User: The target is CdaR, the carbohydrate diacid transcriptional activator from Haploplasma axanthum, possibly just one domain of it. Where does this minibinder sit?

Target: MQFIYFEMKTKINEYSNIIIEIFSQAIDIDNYLINDYNMIIFFNYSTGGIKELVESLASDIYSKFLVYESINYKNKEELEQALKIFLKVKDKLAYNKVYLDNKIFLSEISEVTEDVKKLVLSEYYKDKEMYKTIKIFLENNQNASNASKELFLHRNTLNQRLDKFQVITGFNVKNFIDGYLIYQIVK

Starting binder: QPKLSENLDDIRFFISSFFIWAERDPNYEKYIKIFEEFVKDNPDAMKIFKEGLKEFRKLMAKKKKKKQ

Predicted complex (target, then binder):
């Protein structure tokens, strides 16, 4: 289950039906919450194309807005905790920005607090073994053979850990930019 | 118009998410009234909402005392 958070500097309620109609083309909307200036949309499944829909919405709405798409959470309790954290840290984001993945979110947020790390790392926040695995992999220039030797792991075990990290967080630390961003918060 | 689920766990989640979201809105009294109207015709949802509202009122009262 995921959420999308949408916020405008002007009142959103006159656009709410258009926003819901547009997002329903790309996501299976479970439910939503709306107030004068923001909306939270809960969904279980996306068919893709959310970026294009947000860009279309931006050209149709003459107002600055902020959009955040969460990662996929395995249960409602983890989603609720993430939502609470996001609502606490969202003021550190710039308007006129679209944060459709946590790579953009982490690279653009004005301050990387422990709450931001919790949101990005999800279940791996303060996971000492995963931090060590990623740190050593990156410090070995992303060389799996050298990193697995230093970690006393089979190379397949190392790769399975990094693949699981990517599935959960959306970060592929075999990619240089993803690795750089994660290194700054796990080092 | 949002539609209330028939699944009790989904109802609990949605009501819990409402109060998480309402906690940070200075106009939460307005949205509590609107949300109550949304759930009033479902007895299970209304019971869960009343229990959640009681806990929310306690939380907001504690926050007000800490600012003093």
């Amino acid at each position: 289950m995921q959420f999308i958070y949408f916020e405008m500097k002007t009142k959103i309620n006159e656009y709410s039906n258009i926003i819901i109609e547009i997002f329903s083309q790309a996501i299976d909307i479970d439910n939503y919450l709306i107030n004068d200036y923001n909306m939270i949309i809960f969904f279980n499944y996306s068919t893709g194309g959310i970026k294009e829909l947000v860009e279309s919405l931006a050209s149709d709405i003459y107002s600055k807005f902020l959009v955040y798409e969460s990662i996929n959470y395995k249960n409602k309790e983890e989603l609720e905790q993430a939502l609470k954290i996001f609502l606490k840290v969202k003021d550190k984001l710039a308007y006129n920005k679209v944060y459709l993945d946590n790579k953009i979110f982490l690279s653009e947020i004005s301050e990387v607090t422990e709450d931001v790390k919790k949101l990005v790392l999800s279940e791996y926040y303060k996971d000492k073994e995963m931090y060590k695995t990623i740190k050593i992999f990156l410090e070995n220039n992303q060389n799996a053979s050298n990193a697995s030797k230093e970690l006393f792991l089979h190379r397949n075990t190392l790769n399975q850990r990094l693949d699981k990290f990517q599935v959960i967080t959306g970060f592929n630390v075999k990619n240089f930019i993803d690795g750089y961003l994660i290194y700054q918060i796990v080092k | 118009q949002p539609k209330l689920s028939e699944n009790l766990d989904d109802i609990r989640f949605f009501i819990s998410s409402f109060f998480i979201w309402a906690e940070r809105d200075p106009n939460y009294e307005k949205y509590i009234k609107i949300f109550e109207e949304f759930v009033k015709d479902n007895p299970d949802a209304m019971k869960i909402f009343k229990e959640g509202l009681k806990e929310f009122r306690k939380l907001m009262a504690k926050k007000k005392k800490k600012k003093q």

Reply: Its first helix lies across the target's strand residues N31 to I34, I40 and F42, and the helical stretch from K76 to K88. Its second helix reaches the target's loop at N35 and D36. Every structure here is computed, and each change in binding is a model's prediction about the interface, with nothing measured.

User: What does Q1L do at the binder's tip?

Reply: It is expected to hurt badly. Q1 makes a backbone hydrogen bond to the target's Y32, but the variant has no reliable pose. Leucine has the same backbone, so that contact doesn't explain the result.

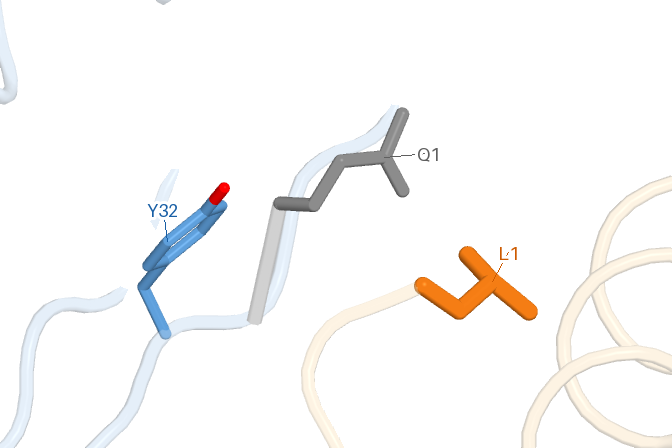
Q1L overlaid on the earlier pose near Y32, with the old side chain gray, the new one orange and target residues blue. Only one of the repeated predictions is pictured each time, with dashes for its possible hydrogen bonds; only those that persist from model to model count as bonds in the text.

User: And R24E, in the first helix?

Reply: This is computed to be highly unfavorable. R24 rests against the target's L87 and K88, whereas glutamate leaves the binder without a convincing placement. A shorter, charged side chain may cover that leucine poorly.

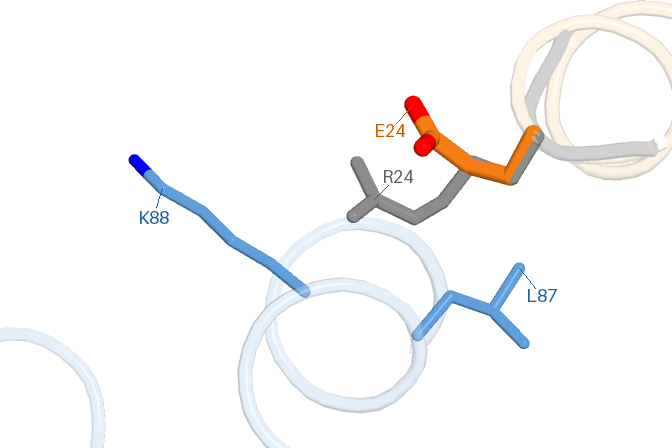
R24E overlaid on the earlier pose beside the target's L87 and K88.

User: What about Y31R, in the second helix?

Reply: That change is expected to help, and it is kept. Tyrosine touches the target's N35 and hydrogen bonds to D36. Arginine still touches N35 and forms a salt bridge with D36, so pairing opposite charges may account for the gain.

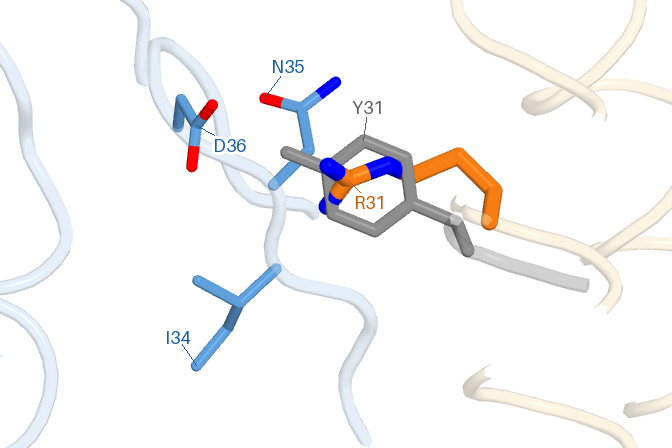
Y31R beside the target's I34, N35 and D36.

User: How does R24F fare?

Reply: It is computed to be favorable and joins Y31R in the best design so far. Arginine at this point contacts only the target's K88, while phenylalanine reaches K84, L87 and K88. The ring probably suits the leucine and the lysines' hydrocarbon stems. The binder's E23 also gains a salt bridge to the target's K84.

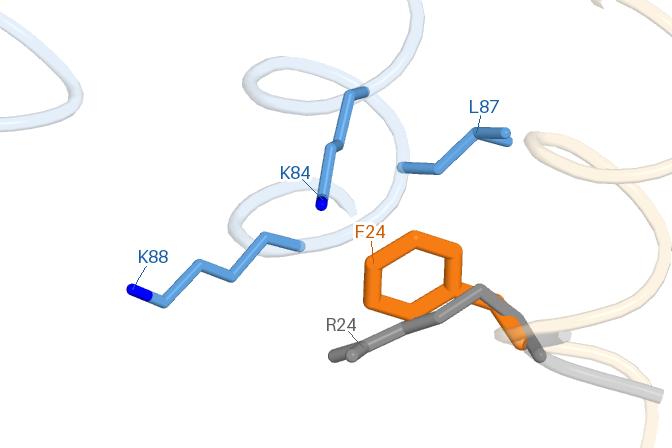
R24F beside the target's K84, L87 and K88.

User: What happens with P2W, in the opening loop?

Reply: It is expected to make little difference, so proline stays. Proline's packing against the target's Y32 gives way to a hydrogen bond with that residue's backbone, apparently an even trade.

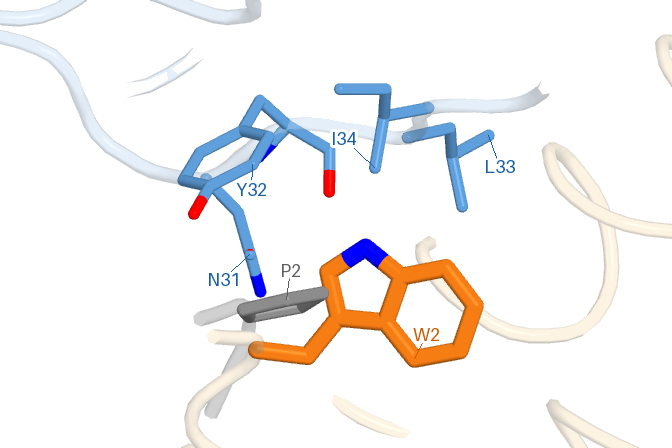
P2W beside the target's N31, Y32, L33 and I34.

User: And I20E, in the first helix?

Reply: The step is expected to hurt severely. I20 nestles against the target's E80, L83 and K84, and no dependable pose emerges with glutamate. Burying a negative charge near both L83 and E80 is probably costly.

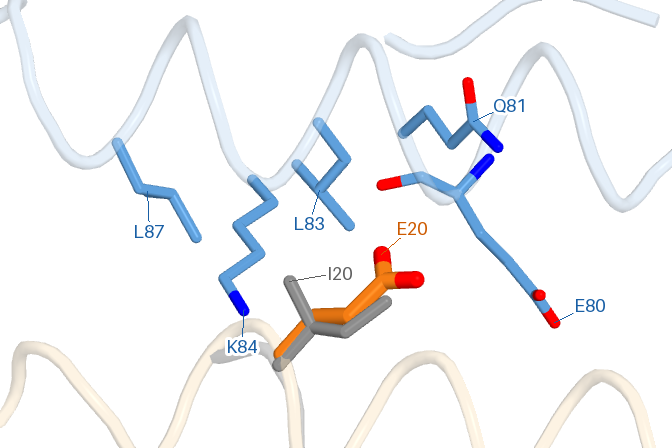
I20E overlaid on the earlier pose near the target's E80, L83 and K84.

User: What about F13N, earlier in that helix?

Reply: It is computed to be very unfavorable. F13 spans the target's M1, F42, K76, L79 and E80; with asparagine, the binder's position becomes uncertain. A small polar group likely cannot cover this largely oily patch.

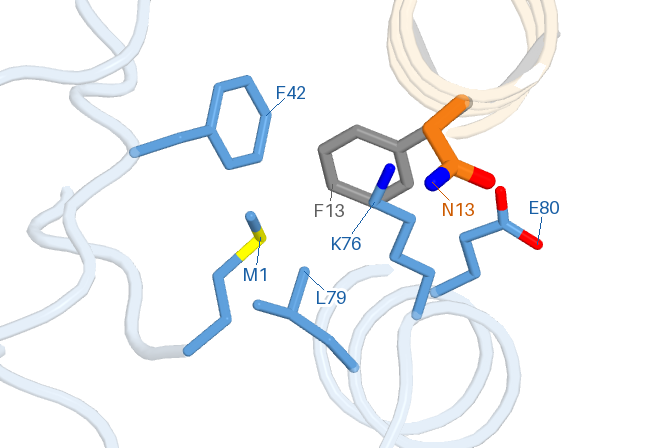
F13N overlaid on the earlier pose near the target's M1, F42, K76, L79 and E80.

User: What does S17D do, one turn along?

Reply: It is expected to hurt a great deal. Serine sits against the target's F42, and aspartate yields no trustworthy pose. The acid would plausibly be shielded from water and repelled by the target's nearby E80.

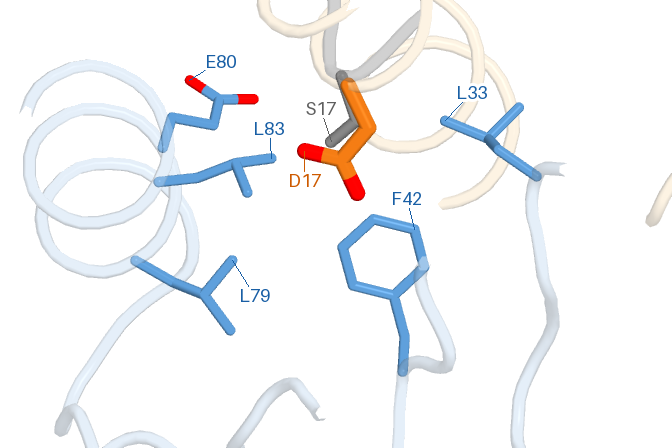
S17D overlaid on the earlier pose near the target's F42, E80 and L83.

User: How about a positive charge, with I20K?

Reply: That is computed to be strongly unfavorable. Isoleucine's contacts with the target's E80, L83 and K84 give way to an unresolved placement. With either charge faring badly, this spot seems to need nonpolar packing.

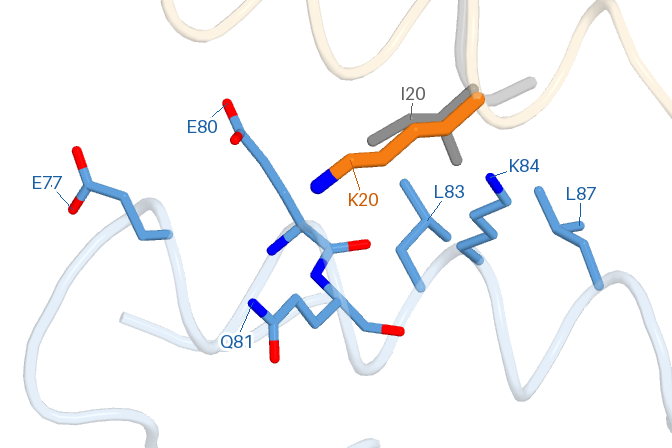
I20K overlaid on the earlier pose near the target's E80, L83 and K84.

User: And F13L?

Reply: Here it is expected to hurt greatly. Leucine holds the target's K76 and E80 but loses M1, F42 and L79, and the binder's D10 loses its salt bridge to K76. The binder's W21 and F35 pick up the target's L87 and L33, respectively, but apparently cannot make up for the lost coverage.

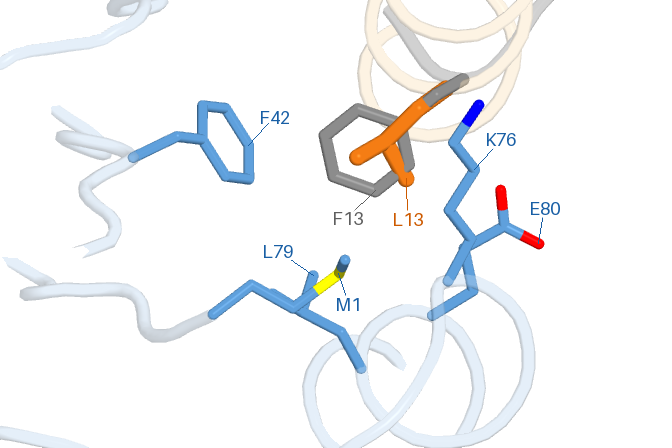
F13L beside the target's M1, F42, K76, L79 and E80.

User: What comes of I20A?

Reply: The change is computed to be deeply unfavorable. Alanine keeps the target's K84 but no longer reaches E80 or L83. The binder's E23 and F24 both let go of K84, although its W21 gains the target's L87. Position 20 appears to need bulk as well as nonpolar character.

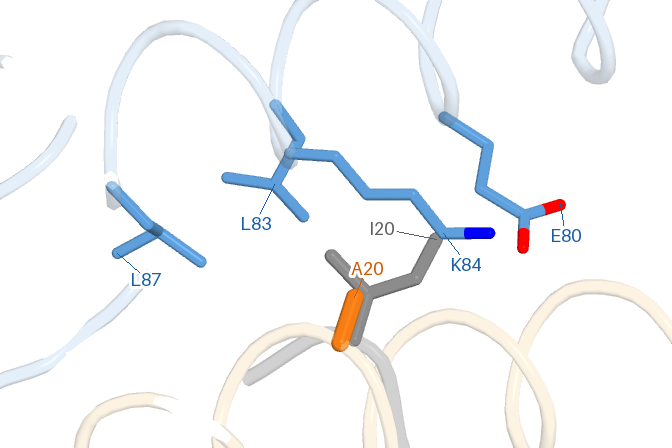
I20A beside the target's E80, L83, K84 and L87.

User: What about S17L?

Reply: It is expected to help, and it is carried forward with Y31R and R24F. Leucine keeps serine's contact with the target's F42 and adds E80, probably filling space that serine leaves open. The gain comes even though the binder's F13 leaves F42 and its R31 loses the salt bridge to the target's D36.

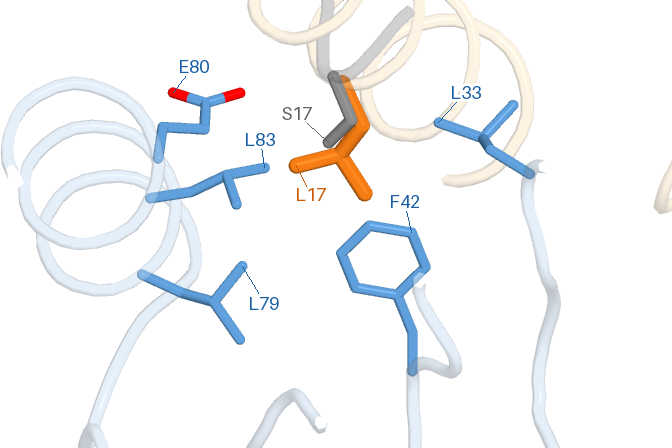
S17L beside the target's L33, F42, L79, E80 and L83.

User: What does F13L do on this background?

Reply: Now it is computed to be about neutral, and F13 stays. Leucine again touches the target's K76 and E80 while giving up M1 and L79, and the binder's D10 again loses its salt bridge. With the binder's L17 covering the target's F42, the design may depend less on the ring at 13.

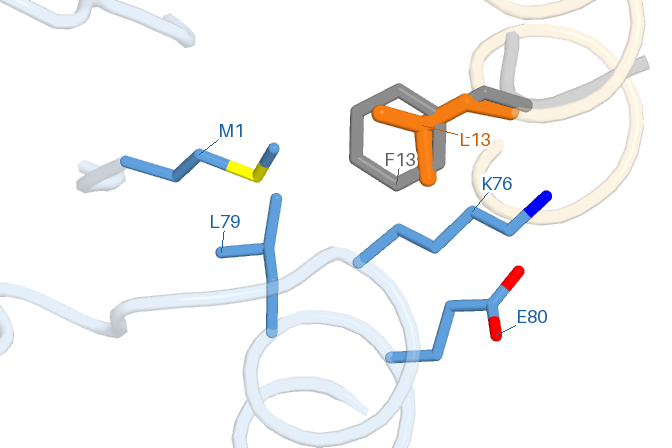
F13L beside the target's M1, K76, L79 and E80.

User: And S16Y, in the same helix?

Reply: This step is expected to hurt. Serine hydrogen bonds to the target's E80, whereas tyrosine merely leans on it. A small hydroxyl-bearing side chain seems better placed to meet that carboxylate.

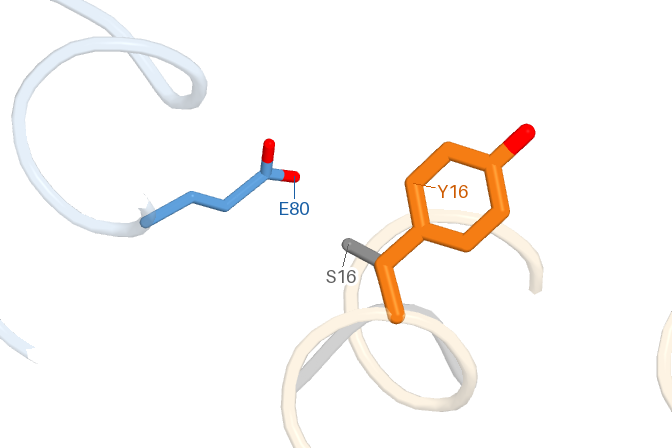
S16Y beside the target's E80.

User: How does Q1R compare?

Reply: It is expected to leave binding much the same, and it isn't kept. Arginine preserves the backbone hydrogen bond to the target's Y32. The tip may prefer polar side chains, though leucine was tested on a different background.

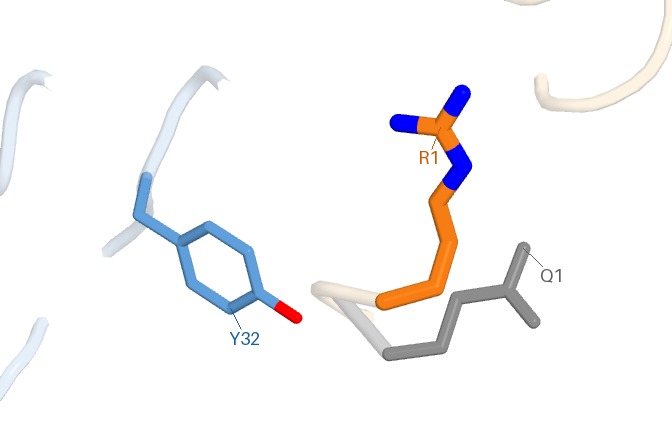
Q1R beside the target's Y32.

User: What about L17I?

Reply: It is computed to be unfavorable. Isoleucine retains the target's F42 and E80 and adds L83, while the binder's K3 gains a backbone hydrogen bond to the target's N31. These contacts don't explain the decline, though branching close to the backbone may suit the helix less well.

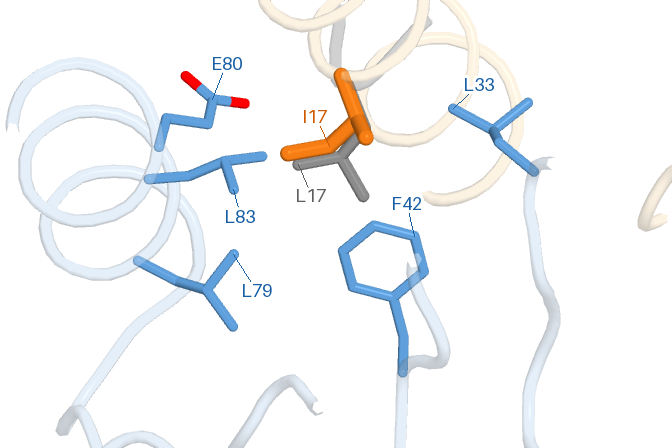
L17I beside the target's L33, F42, L79, E80 and L83.

User: And P2M?

Reply: The change is computed to be roughly neutral, so proline remains. Methionine extends the packing from the target's Y32 to N31, but the binder's Q1 loses its backbone hydrogen bond to Y32. The two may cancel.

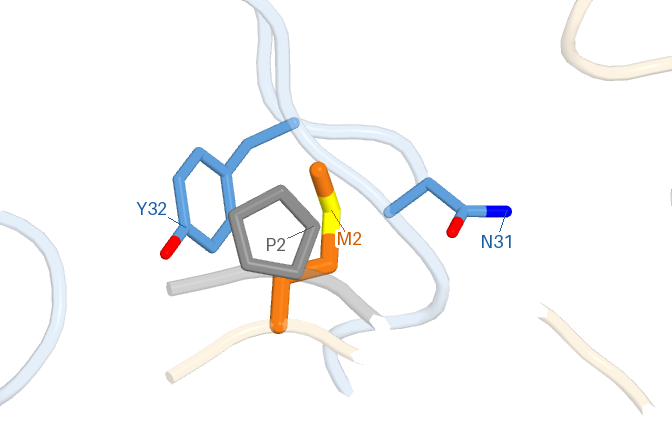
P2M beside the target's N31 and Y32.

User: What does D9S do, early in the first helix?

Reply: Little change is expected, and D9 stays. Aspartate only grazes the target's K76, while serine hydrogen bonds to it. A bond at the rim, in competition with water, may add little.

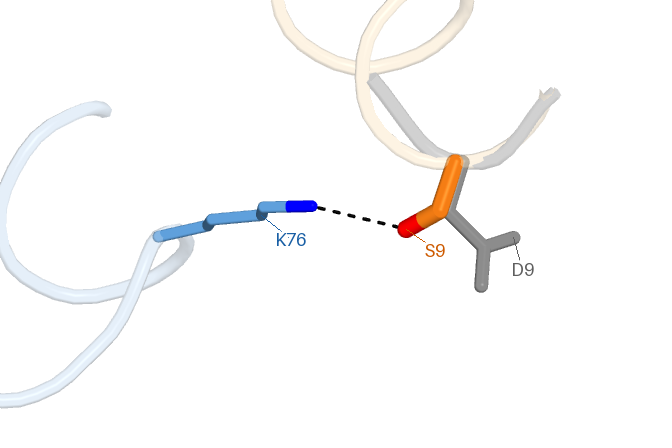
D9S beside the target's K76.

User: Which design comes out best overall?

Reply: The one carrying S17L, R24F and Y31R. It has a confidently modelled interface and is predicted to bind far better than the start.

Final binder: QPKLSENLDDIRFFISLFFIWAEFDPNYEKRIKIFEEFVKDNPDAMKIFKEGLKEFRKLMAKKKKKKQ

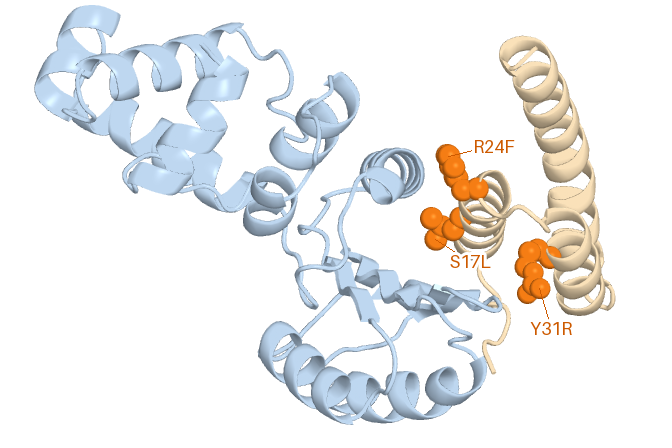
The final complex, with the target pale blue, the binder pale orange and the side chains that differ from the start as orange spheres.

User: So what does this target want from a binder?

Reply: The predictions favor a nonpolar face along the first helix. That means a bulky isoleucine at 20 against the target's L83, leucine at 17 against F42, and phenylalanine at 24 across K84, L87 and K88. Phenylalanine is the safest choice at 13, with leucine tolerated only once L17 is present. The binder's F14, F18 and W21 cover the target's strand around L33, though none was varied.

Around that face, they favor serine at 16 to meet the target's E80, and arginine at 31 by its N35 and D36 loop, although that salt bridge is absent from the final model. Positions 2 and 9 accept the changes tried.

They disfavor acids at 17 and 24, either charge or a small side chain at 20, asparagine at 13, tyrosine at 16 and leucine at 1. Even among nonpolar residues shape appears to matter, with leucine preferred over isoleucine at 17.